Biochemist: The target is the ascorbate-specific PTS system EIIA component from Treponema.

Target sequence: MLSDFILEHKTFLLQADAVTWQEAVKKSADLLINVGCALPSYYEAILDAVKEYGPYFVIAPGIAMPHARPEQGALKLGYSLVCLKKPVFFGHKVNDPVDVILCIAAPDKKALNEQAIIEVMTLFDSDKALSGLRNAKTENDLRQIFRISKGENA

Starting minibinder sequence: MKKRRYLVYAYILDEDENELPPLSLKVRADEKKITLDVTSKNEDGETISATVEVDLTKREENGLYIVEVKKRVNGEEYTARAVVKIIDKN

A model of the two together, with the target as the first chain:
């Protein structure tokens, strides 16, 4: 589902450049804006959330899950993936720096809480899958990594 | 070493189910459980704190644990929610 969305809608950037976490988040949000899952204001809402709460969506070493509330400009359920060549610092005491960014747009609270957050949390079921994302250069590389995350029998 | 790797996201839902992101998340873990101390604030600036305990002795098929705890603060009900995913080392 998350992986099918990303591959189908081409909402990924591999080996991407960003100097700041704001730039990295913008790249991930723009992928969703460009396919109609979010308004431009959604990016600003994510930045505002970090200003208020800190980098709370940095959920594991190197991994961030940027999102804001559905009413703050999310239109449709969508996911984007940005993998950075060089990691950036979000200001998280434990999990910085970040090189894998999975942005969520969810159209309502139920979709966010009961589907999207869970799908992102279950994507990384092995160290092999995460290492693969960091080394991926092509869409086919990404496809193989997602096959590993879903289990090889899928 | 007998360390299990995991991803953790914990947060608070207000009574309208709006996410209140964690201002603080403290994690303590052993072989039997993961304990999460979650603190956030509501729109009025009031601190909401809760402890969520995930029982790892209960086997879950995909290594996914979702636990919720309800708490009342000033007449309003909040739900502290923890999502824990066990990661294979390969």
């Amino acid at each position: 589902m998350l992986s099918d969305f990303i591959l189908e809608h081409k909402t990924f950037l591999l080996q991407a450049d960003a100097v700041t976490w704001q730039e990295a988040v913008k790249k991930s949000a723009d992928l969703l804006i460009n396919v109609g899952c979010a308004l431009p204001s959604y990016y600003e809402a994510i930045l505002d959330a970090v200003k208020e709460y800190g980098p709370y969506f940095v959920i594991a070493p190197g991994i961030a899950m940027p999102h804001a509330r559905p009413e703050q400009g999310a239109l449709k359920l969508g996911y984007s993936l940005v993998c950075l060549k060089k990691p950036v610092f979000f200001g998280h005491k434990v999990n910085d720096p970040v090189d894998v960014i999975l942005c969520i747009a969810a159209p309502d609270k139920k979709a966010l809480n009961e589907q999207a957050i869970i799908e992102v949390m279950t994507l990384f079921d092995s160290d092999k899958a995460l290492s693969g994302l960091r080394n991926a250069k092509t869409e086919n590389d990404l496809r193989q990594i997602f096959r590993i995350s879903k289990g090889e029998n899928a | 070493m007998k360390k299990r790797r995991y991803l953790v996201y914990a947060y608070i839902l207000d009574e309208d189910e709006n996410e209140l992101p964690p201002l603080s998340l403290k994690v303590r873990a052993d072989e039997k459980k993961i304990t999460l101390d979650v603190t956030s604030k509501n729109e009025d600036g009031e601190t909401i704190s809760a402890t969520v305990e995930v029982d790892l002795t209960k086997r879950e098929e995909n290594g996914l644990y979702i636990v919720e705890v309800k708490k009342r603060v000033n007449g309003e009900e909040y739900t502290a929610r923890a999502v824990v995913k066990i990661i294979d080392k390969n």

Structural biologist: All structures and outcomes here are computed, so each verdict reflects a predicted interface rather than a measured affinity.

Biochemist: The first round changes I to N at binder position 87. What happens?

Structural biologist: The change is predicted to be neutral. On strand 7, I87 rests against target S126, whereas asparagine leans on target D125 and hydrogen-bonds to its backbone. Trading a nonpolar contact for a polar one seems to come out even, and the starting sequence remains the working design.

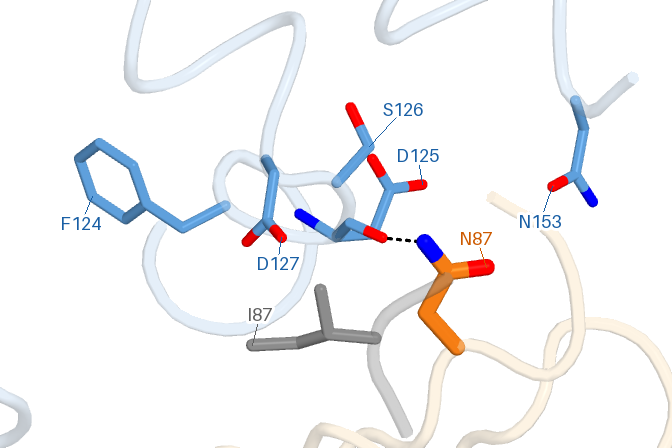
I to N at position 87 near target D125, S126 and D127, with the old side chain gray, the new one orange and target residues blue. The close-ups each come from a single predicted structure, whose polar contacts are dashed; the text counts only contacts that most of the models share.

Biochemist: What about E to I at position 19?

Structural biologist: The calculation strongly disfavors it. Binder E19, on strand 2, lies against target H67 and hydrogen-bonds to it, while its backbone bonds to target R69. Isoleucine loses these contacts and settles against target L112 and N113, and binder Y11 loses its hydrogen bond to N113. A hydrocarbon side chain cannot replace a carboxylate as the histidine's bonding partner, which may explain the cost.

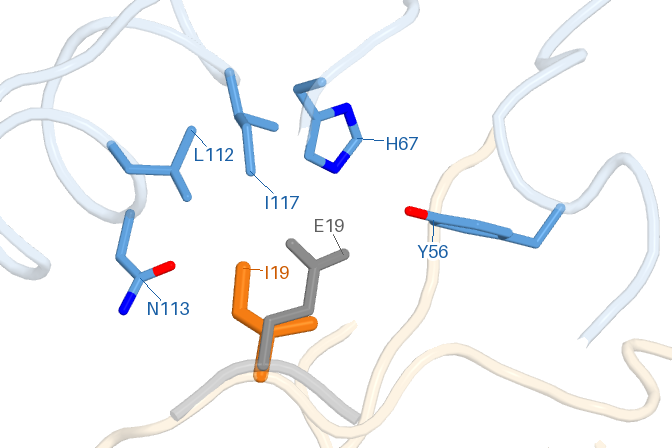
E to I at position 19, with target Y56, H67, L112, N113 and I117.

Biochemist: And Y to F at position 11?

Structural biologist: That is predicted to be harmless, though no improvement. Removing the hydroxyl from this strand 1 residue removes the hydrogen bond to target N113, but the ring still sits against target I117. The bond appears dispensable, so its loss alone probably doesn't explain the previous round.

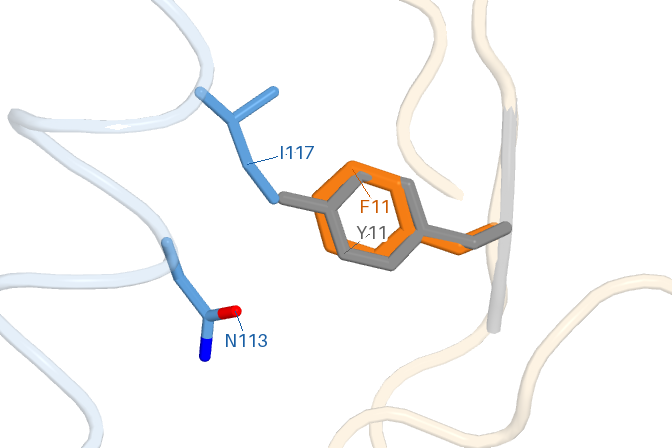
Y to F at position 11, with target N113 and I117.

Biochemist: How does N to H at position 90 fare?

Structural biologist: Its predicted effect is neutral. The binder's terminal N90 touches target D127 and K128 and hydrogen-bonds to the K128 backbone. Histidine makes no lasting contact, which suggests that those interactions contribute little.

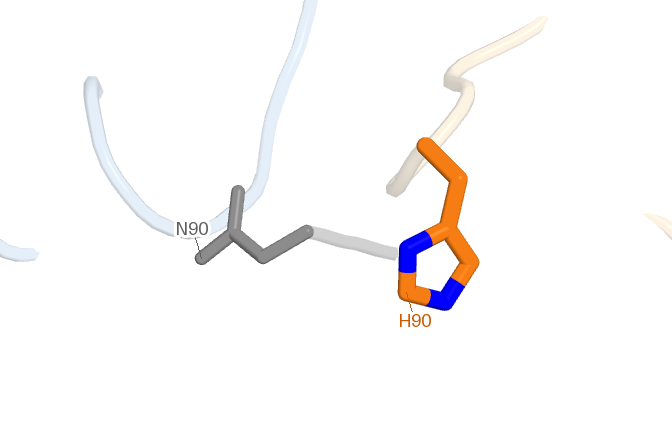
N to H at position 90, with the old binder laid onto the new pose and no target residue close enough to draw.

Biochemist: What does E to R at position 19 do?

Structural biologist: It is predicted to be highly deleterious. Arginine loses the glutamate's bonds to target H67 and R69, and only grazes them and target Y56, L112 and N113. Binder Y11 switches its hydrogen bond to the N113 backbone, and binder E17 comes close to the like-charged target E114. A long, positive side chain seems a poor substitute for an acid beside a histidine and an arginine.

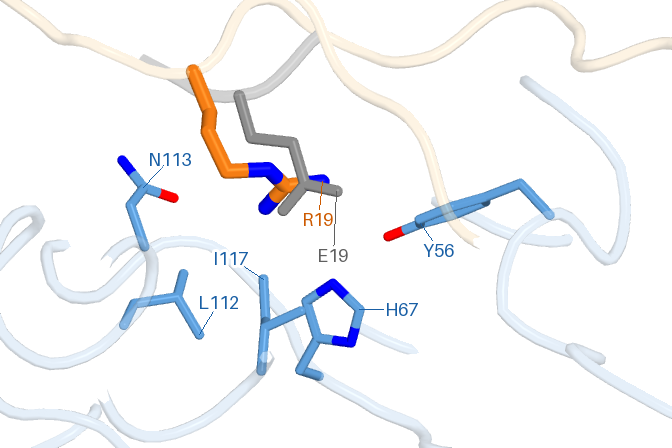
E to R at position 19, with target Y56, H67, L112, N113 and I117.

Biochemist: And E to L at position 19?

Structural biologist: The predicted effect is negative, though less severe than with isoleucine or arginine. Leucine only brushes target H67, N113 and I117, and binder Y11 again bonds to the N113 backbone. Every replacement gives up the bonds to target H67 and R69, so I infer that glutamate anchors this stretch. The contacts don't explain why leucine costs less. E19 stays.

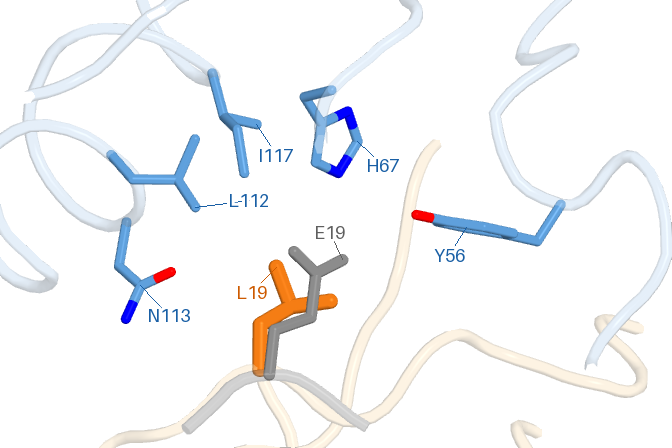
E to L at position 19, with target Y56, H67, L112, N113 and I117.

Biochemist: Next is D to K at position 88.

Structural biologist: The calculation finds it neutral. In the binder's tail, D88 forms a backbone-to-backbone hydrogen bond with target D125. Lysine keeps that and adds a similar bond to target D127, a salt bridge to D125 and contact with target S126. Complementary charge looks attractive, but an exposed salt bridge competes with water and may yield little.

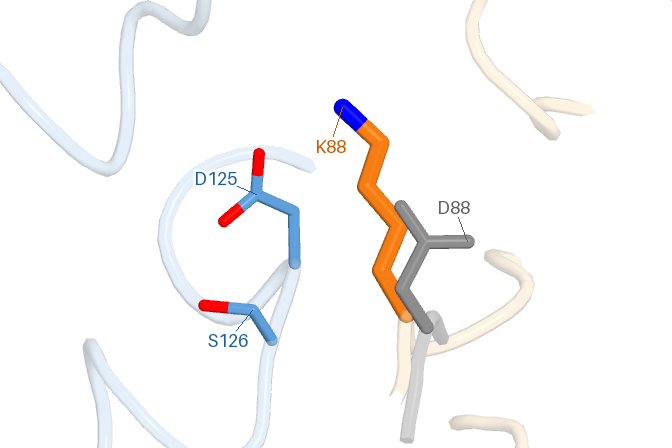
D to K at position 88, with target D125 and S126.

Biochemist: What about D to Q at position 88?

Structural biologist: This too is predicted to be neutral. Glutamine makes the same backbone bonds to target D125 and D127 as lysine and touches target S126, without the salt bridge. Negative, positive and uncharged residues fare alike, so charge seems unimportant here.

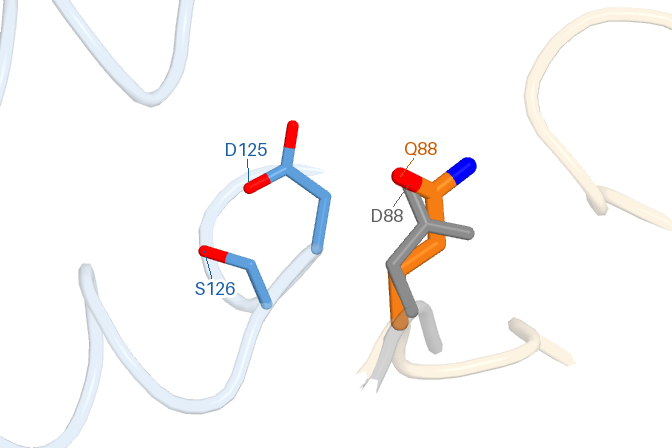
D to Q at position 88, with target D125 and S126.

Biochemist: And N to Q at position 90?

Structural biologist: It is predicted to be harmless, with no gain. The longer amide gives up asparagine's contacts with target D127 and K128 and lies against target S126. As with histidine, the end of the binder appears free to rearrange.

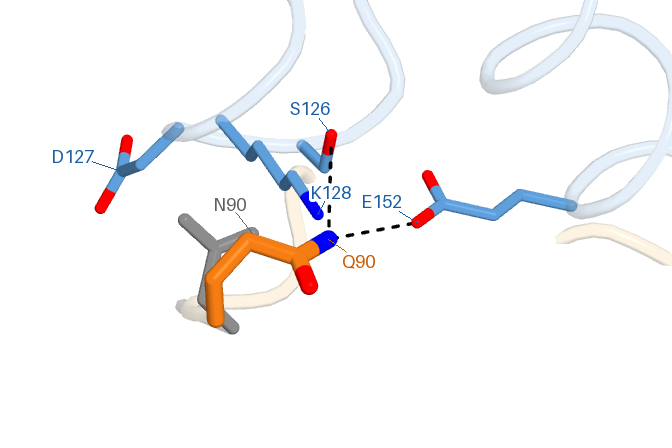
N to Q at position 90, with target S126, D127, K128 and E152.

Biochemist: How does E to D at position 17 do?

Structural biologist: The predicted effect is neutral. Binder E17, on strand 2, only skims target K109 and N113. With the shorter acid, the backbone hydrogen-bonds to N113, but that earns no advantage, and glutamate stays.

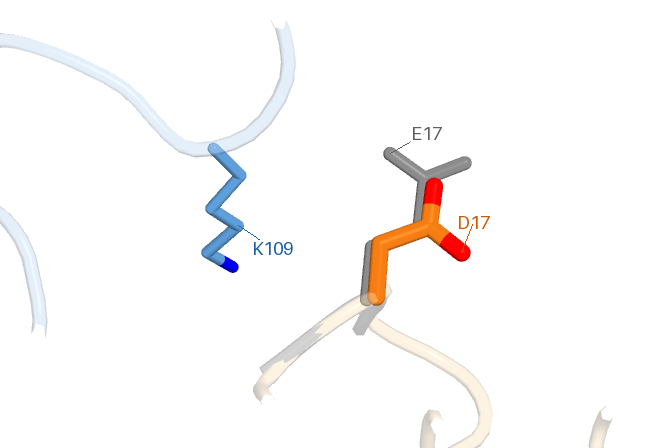
E to D at position 17, with target K109.

Biochemist: Now D to S at position 88.

Structural biologist: The calculation neither favors nor disfavors it. Serine makes backbone bonds to target D125 and D127, and its hydroxyl also reaches the D125 backbone. Every residue tried here preserves the main-chain bond to D125, which may be why the side chain matters so little.

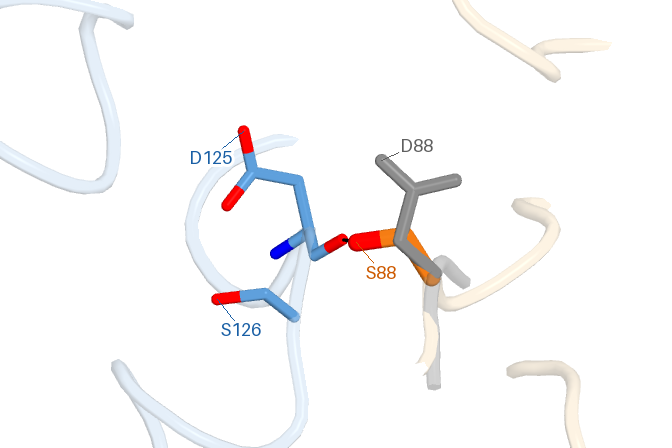
D to S at position 88, with target D125 and S126.

Biochemist: What follows from P to D at position 22?

Structural biologist: That is predicted to be harmful. The ring of binder P22 rests against target Y56, whereas aspartate scarcely reaches it. Proline offers a nonpolar surface suited to an aromatic ring and also stiffens the loop. Losing either property could account for the result, and proline stays.

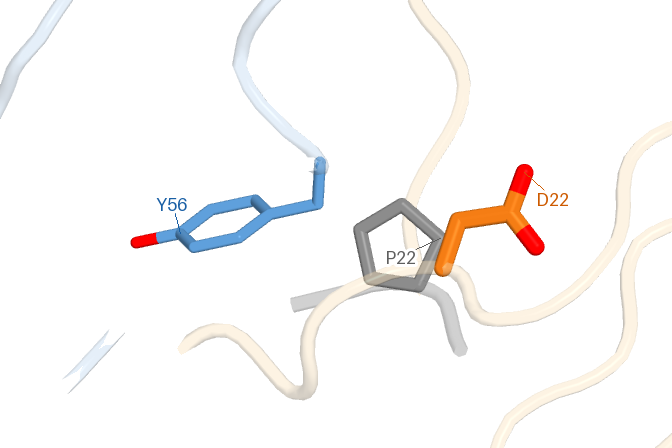
P to D at position 22, with target Y56.

Biochemist: And K to R at position 89?

Structural biologist: It comes out neutral in the calculation. Both side chains are positive, and both make only glancing contact with target D127 from the binder's tail. The working design is still the starting sequence.

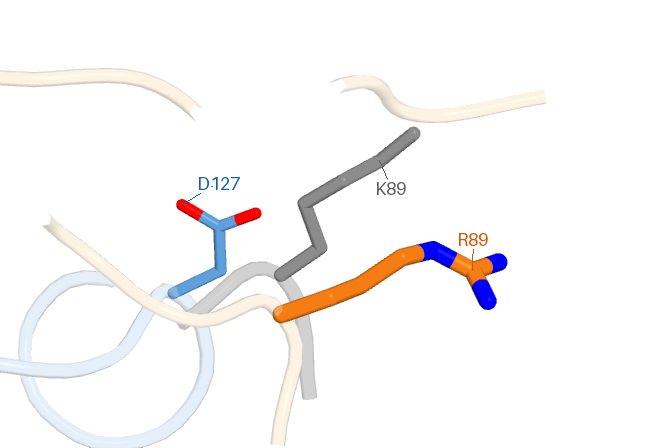
K to R at position 89, with target D127.

Biochemist: What about E to L at position 68?

Structural biologist: The change is predicted to be beneficial, and it enters the working design. Neither residue at this strand 6 position has a lasting contact with the target, although binder Y11 now also nestles against target N113. Leucine suits a beta strand better than glutamate and might steady the sheet, but the contacts don't establish a cause.

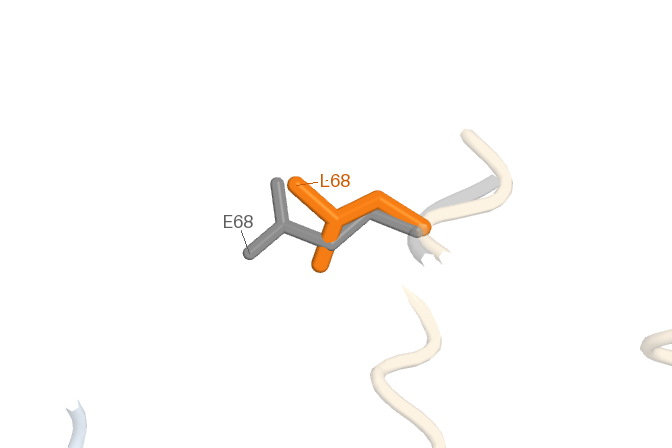
E to L at position 68, with no target residue close enough to draw.

Biochemist: With L68 in place, how does V to A at position 8 fare?

Structural biologist: It is predicted to be neutral. Valine and alanine at this strand 1 position both make only marginal contact with target I59 and M121, so the extra methyl groups seem to offer the interface little. Valine is retained.

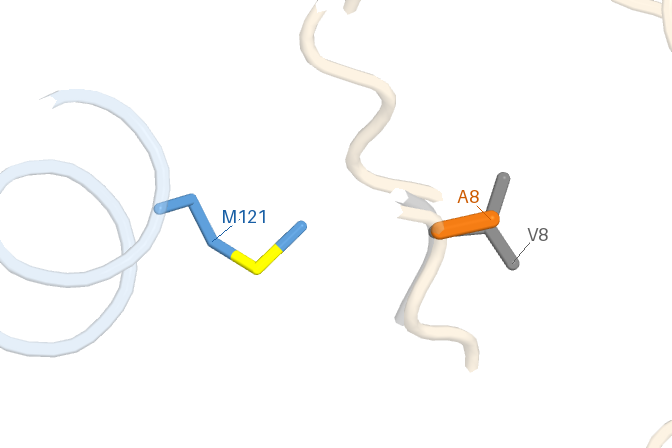
V to A at position 8, with target M121.

Biochemist: And E to K at position 17?

Structural biologist: The calculation treats it as harmless, but no better. Lysine, like glutamate, just grazes target K109 and N113, while binder E19 gains close contact with target H67. Since both shortening and charge reversal are tolerated, this side chain appears peripheral. E17 remains.

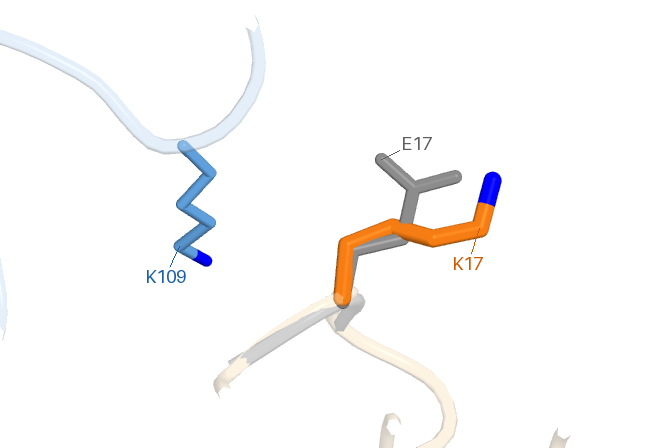
E to K at position 17, with target K109.

Biochemist: What does L to I at position 20 do?

Structural biologist: It is favored by the calculation and joins the working design. On strand 2, leucine lightly touches target Y53 and R69, and isoleucine only R69. Elsewhere, binder Y9 gains contact with target F57, and binder D88 gains a backbone bond to target D125. Binder Y11 no longer nestles against target N113, nor binder K41 against target E52. The beta-branched isoleucine may shape the strand beside binder E19 more suitably, so the effect is probably indirect.

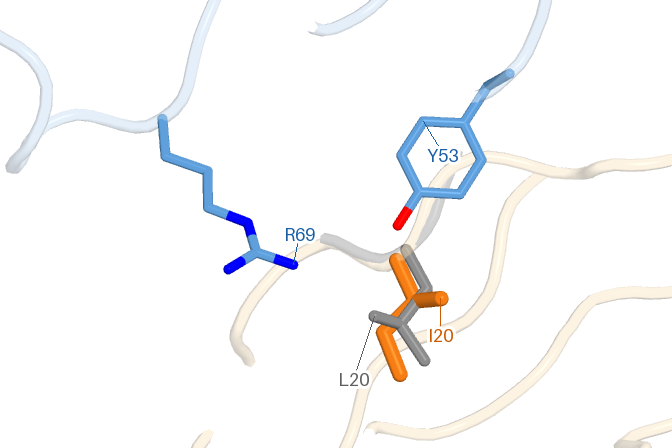
L to I at position 20, with target Y53 and R69.

Biochemist: Which design is best overall?

Structural biologist: The one carrying E to L at position 68 and L to I at position 20. The calculation favors it over the start by a large margin, and its interface is confidently predicted.

Final sequence: MKKRRYLVYAYILDEDENEIPPLSLKVRADEKKITLDVTSKNEDGETISATVEVDLTKREENGLYIVLVKKRVNGEEYTARAVVKIIDKN

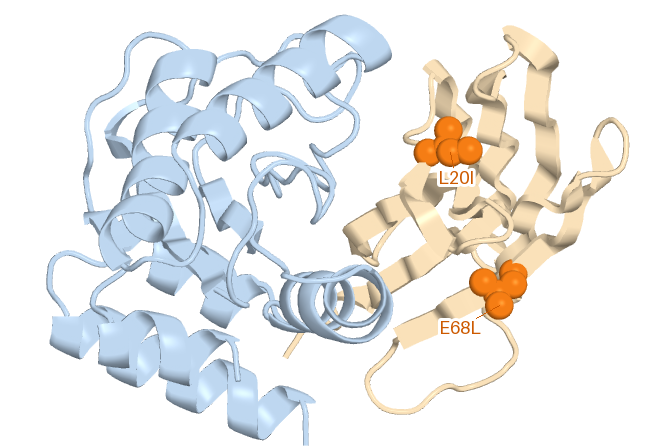
The final complex, with the target pale blue, the binder pale orange and the side chains that differ from the start as orange spheres.

Biochemist: What does this target want from a binder?

Structural biologist: The predictions favor glutamate at binder position 19, bonded to target H67 with its backbone reaching target R69, and proline at position 22 against target Y56. They disfavor isoleucine, leucine or arginine at 19 and aspartate at 22.

The modelled interface also relies on aromatic and nonpolar side chains. Binder Y9 sits among target Y56, F57, I59, M65, I117 and M121 and hydrogen-bonds to H67. Binder L7, I66 and V83 cover target I59, A60, I118 and M121, while binder P21 and L23 meet target Y53. At the edges, binder R5 and R81 form salt bridges with target D127 and E114. None of these binder positions is varied, so their importance is inferred from structure.

At binder position 11, either tyrosine or phenylalanine serves against target I117. Positions 8, 17 and 87 to 90 tolerate the changes tried, and extra polar bonds there bring no predicted gain. Finally, the predictions favor leucine at 68 and isoleucine at 20, strand residues with little or no target contact that may help hold the binding surface in shape.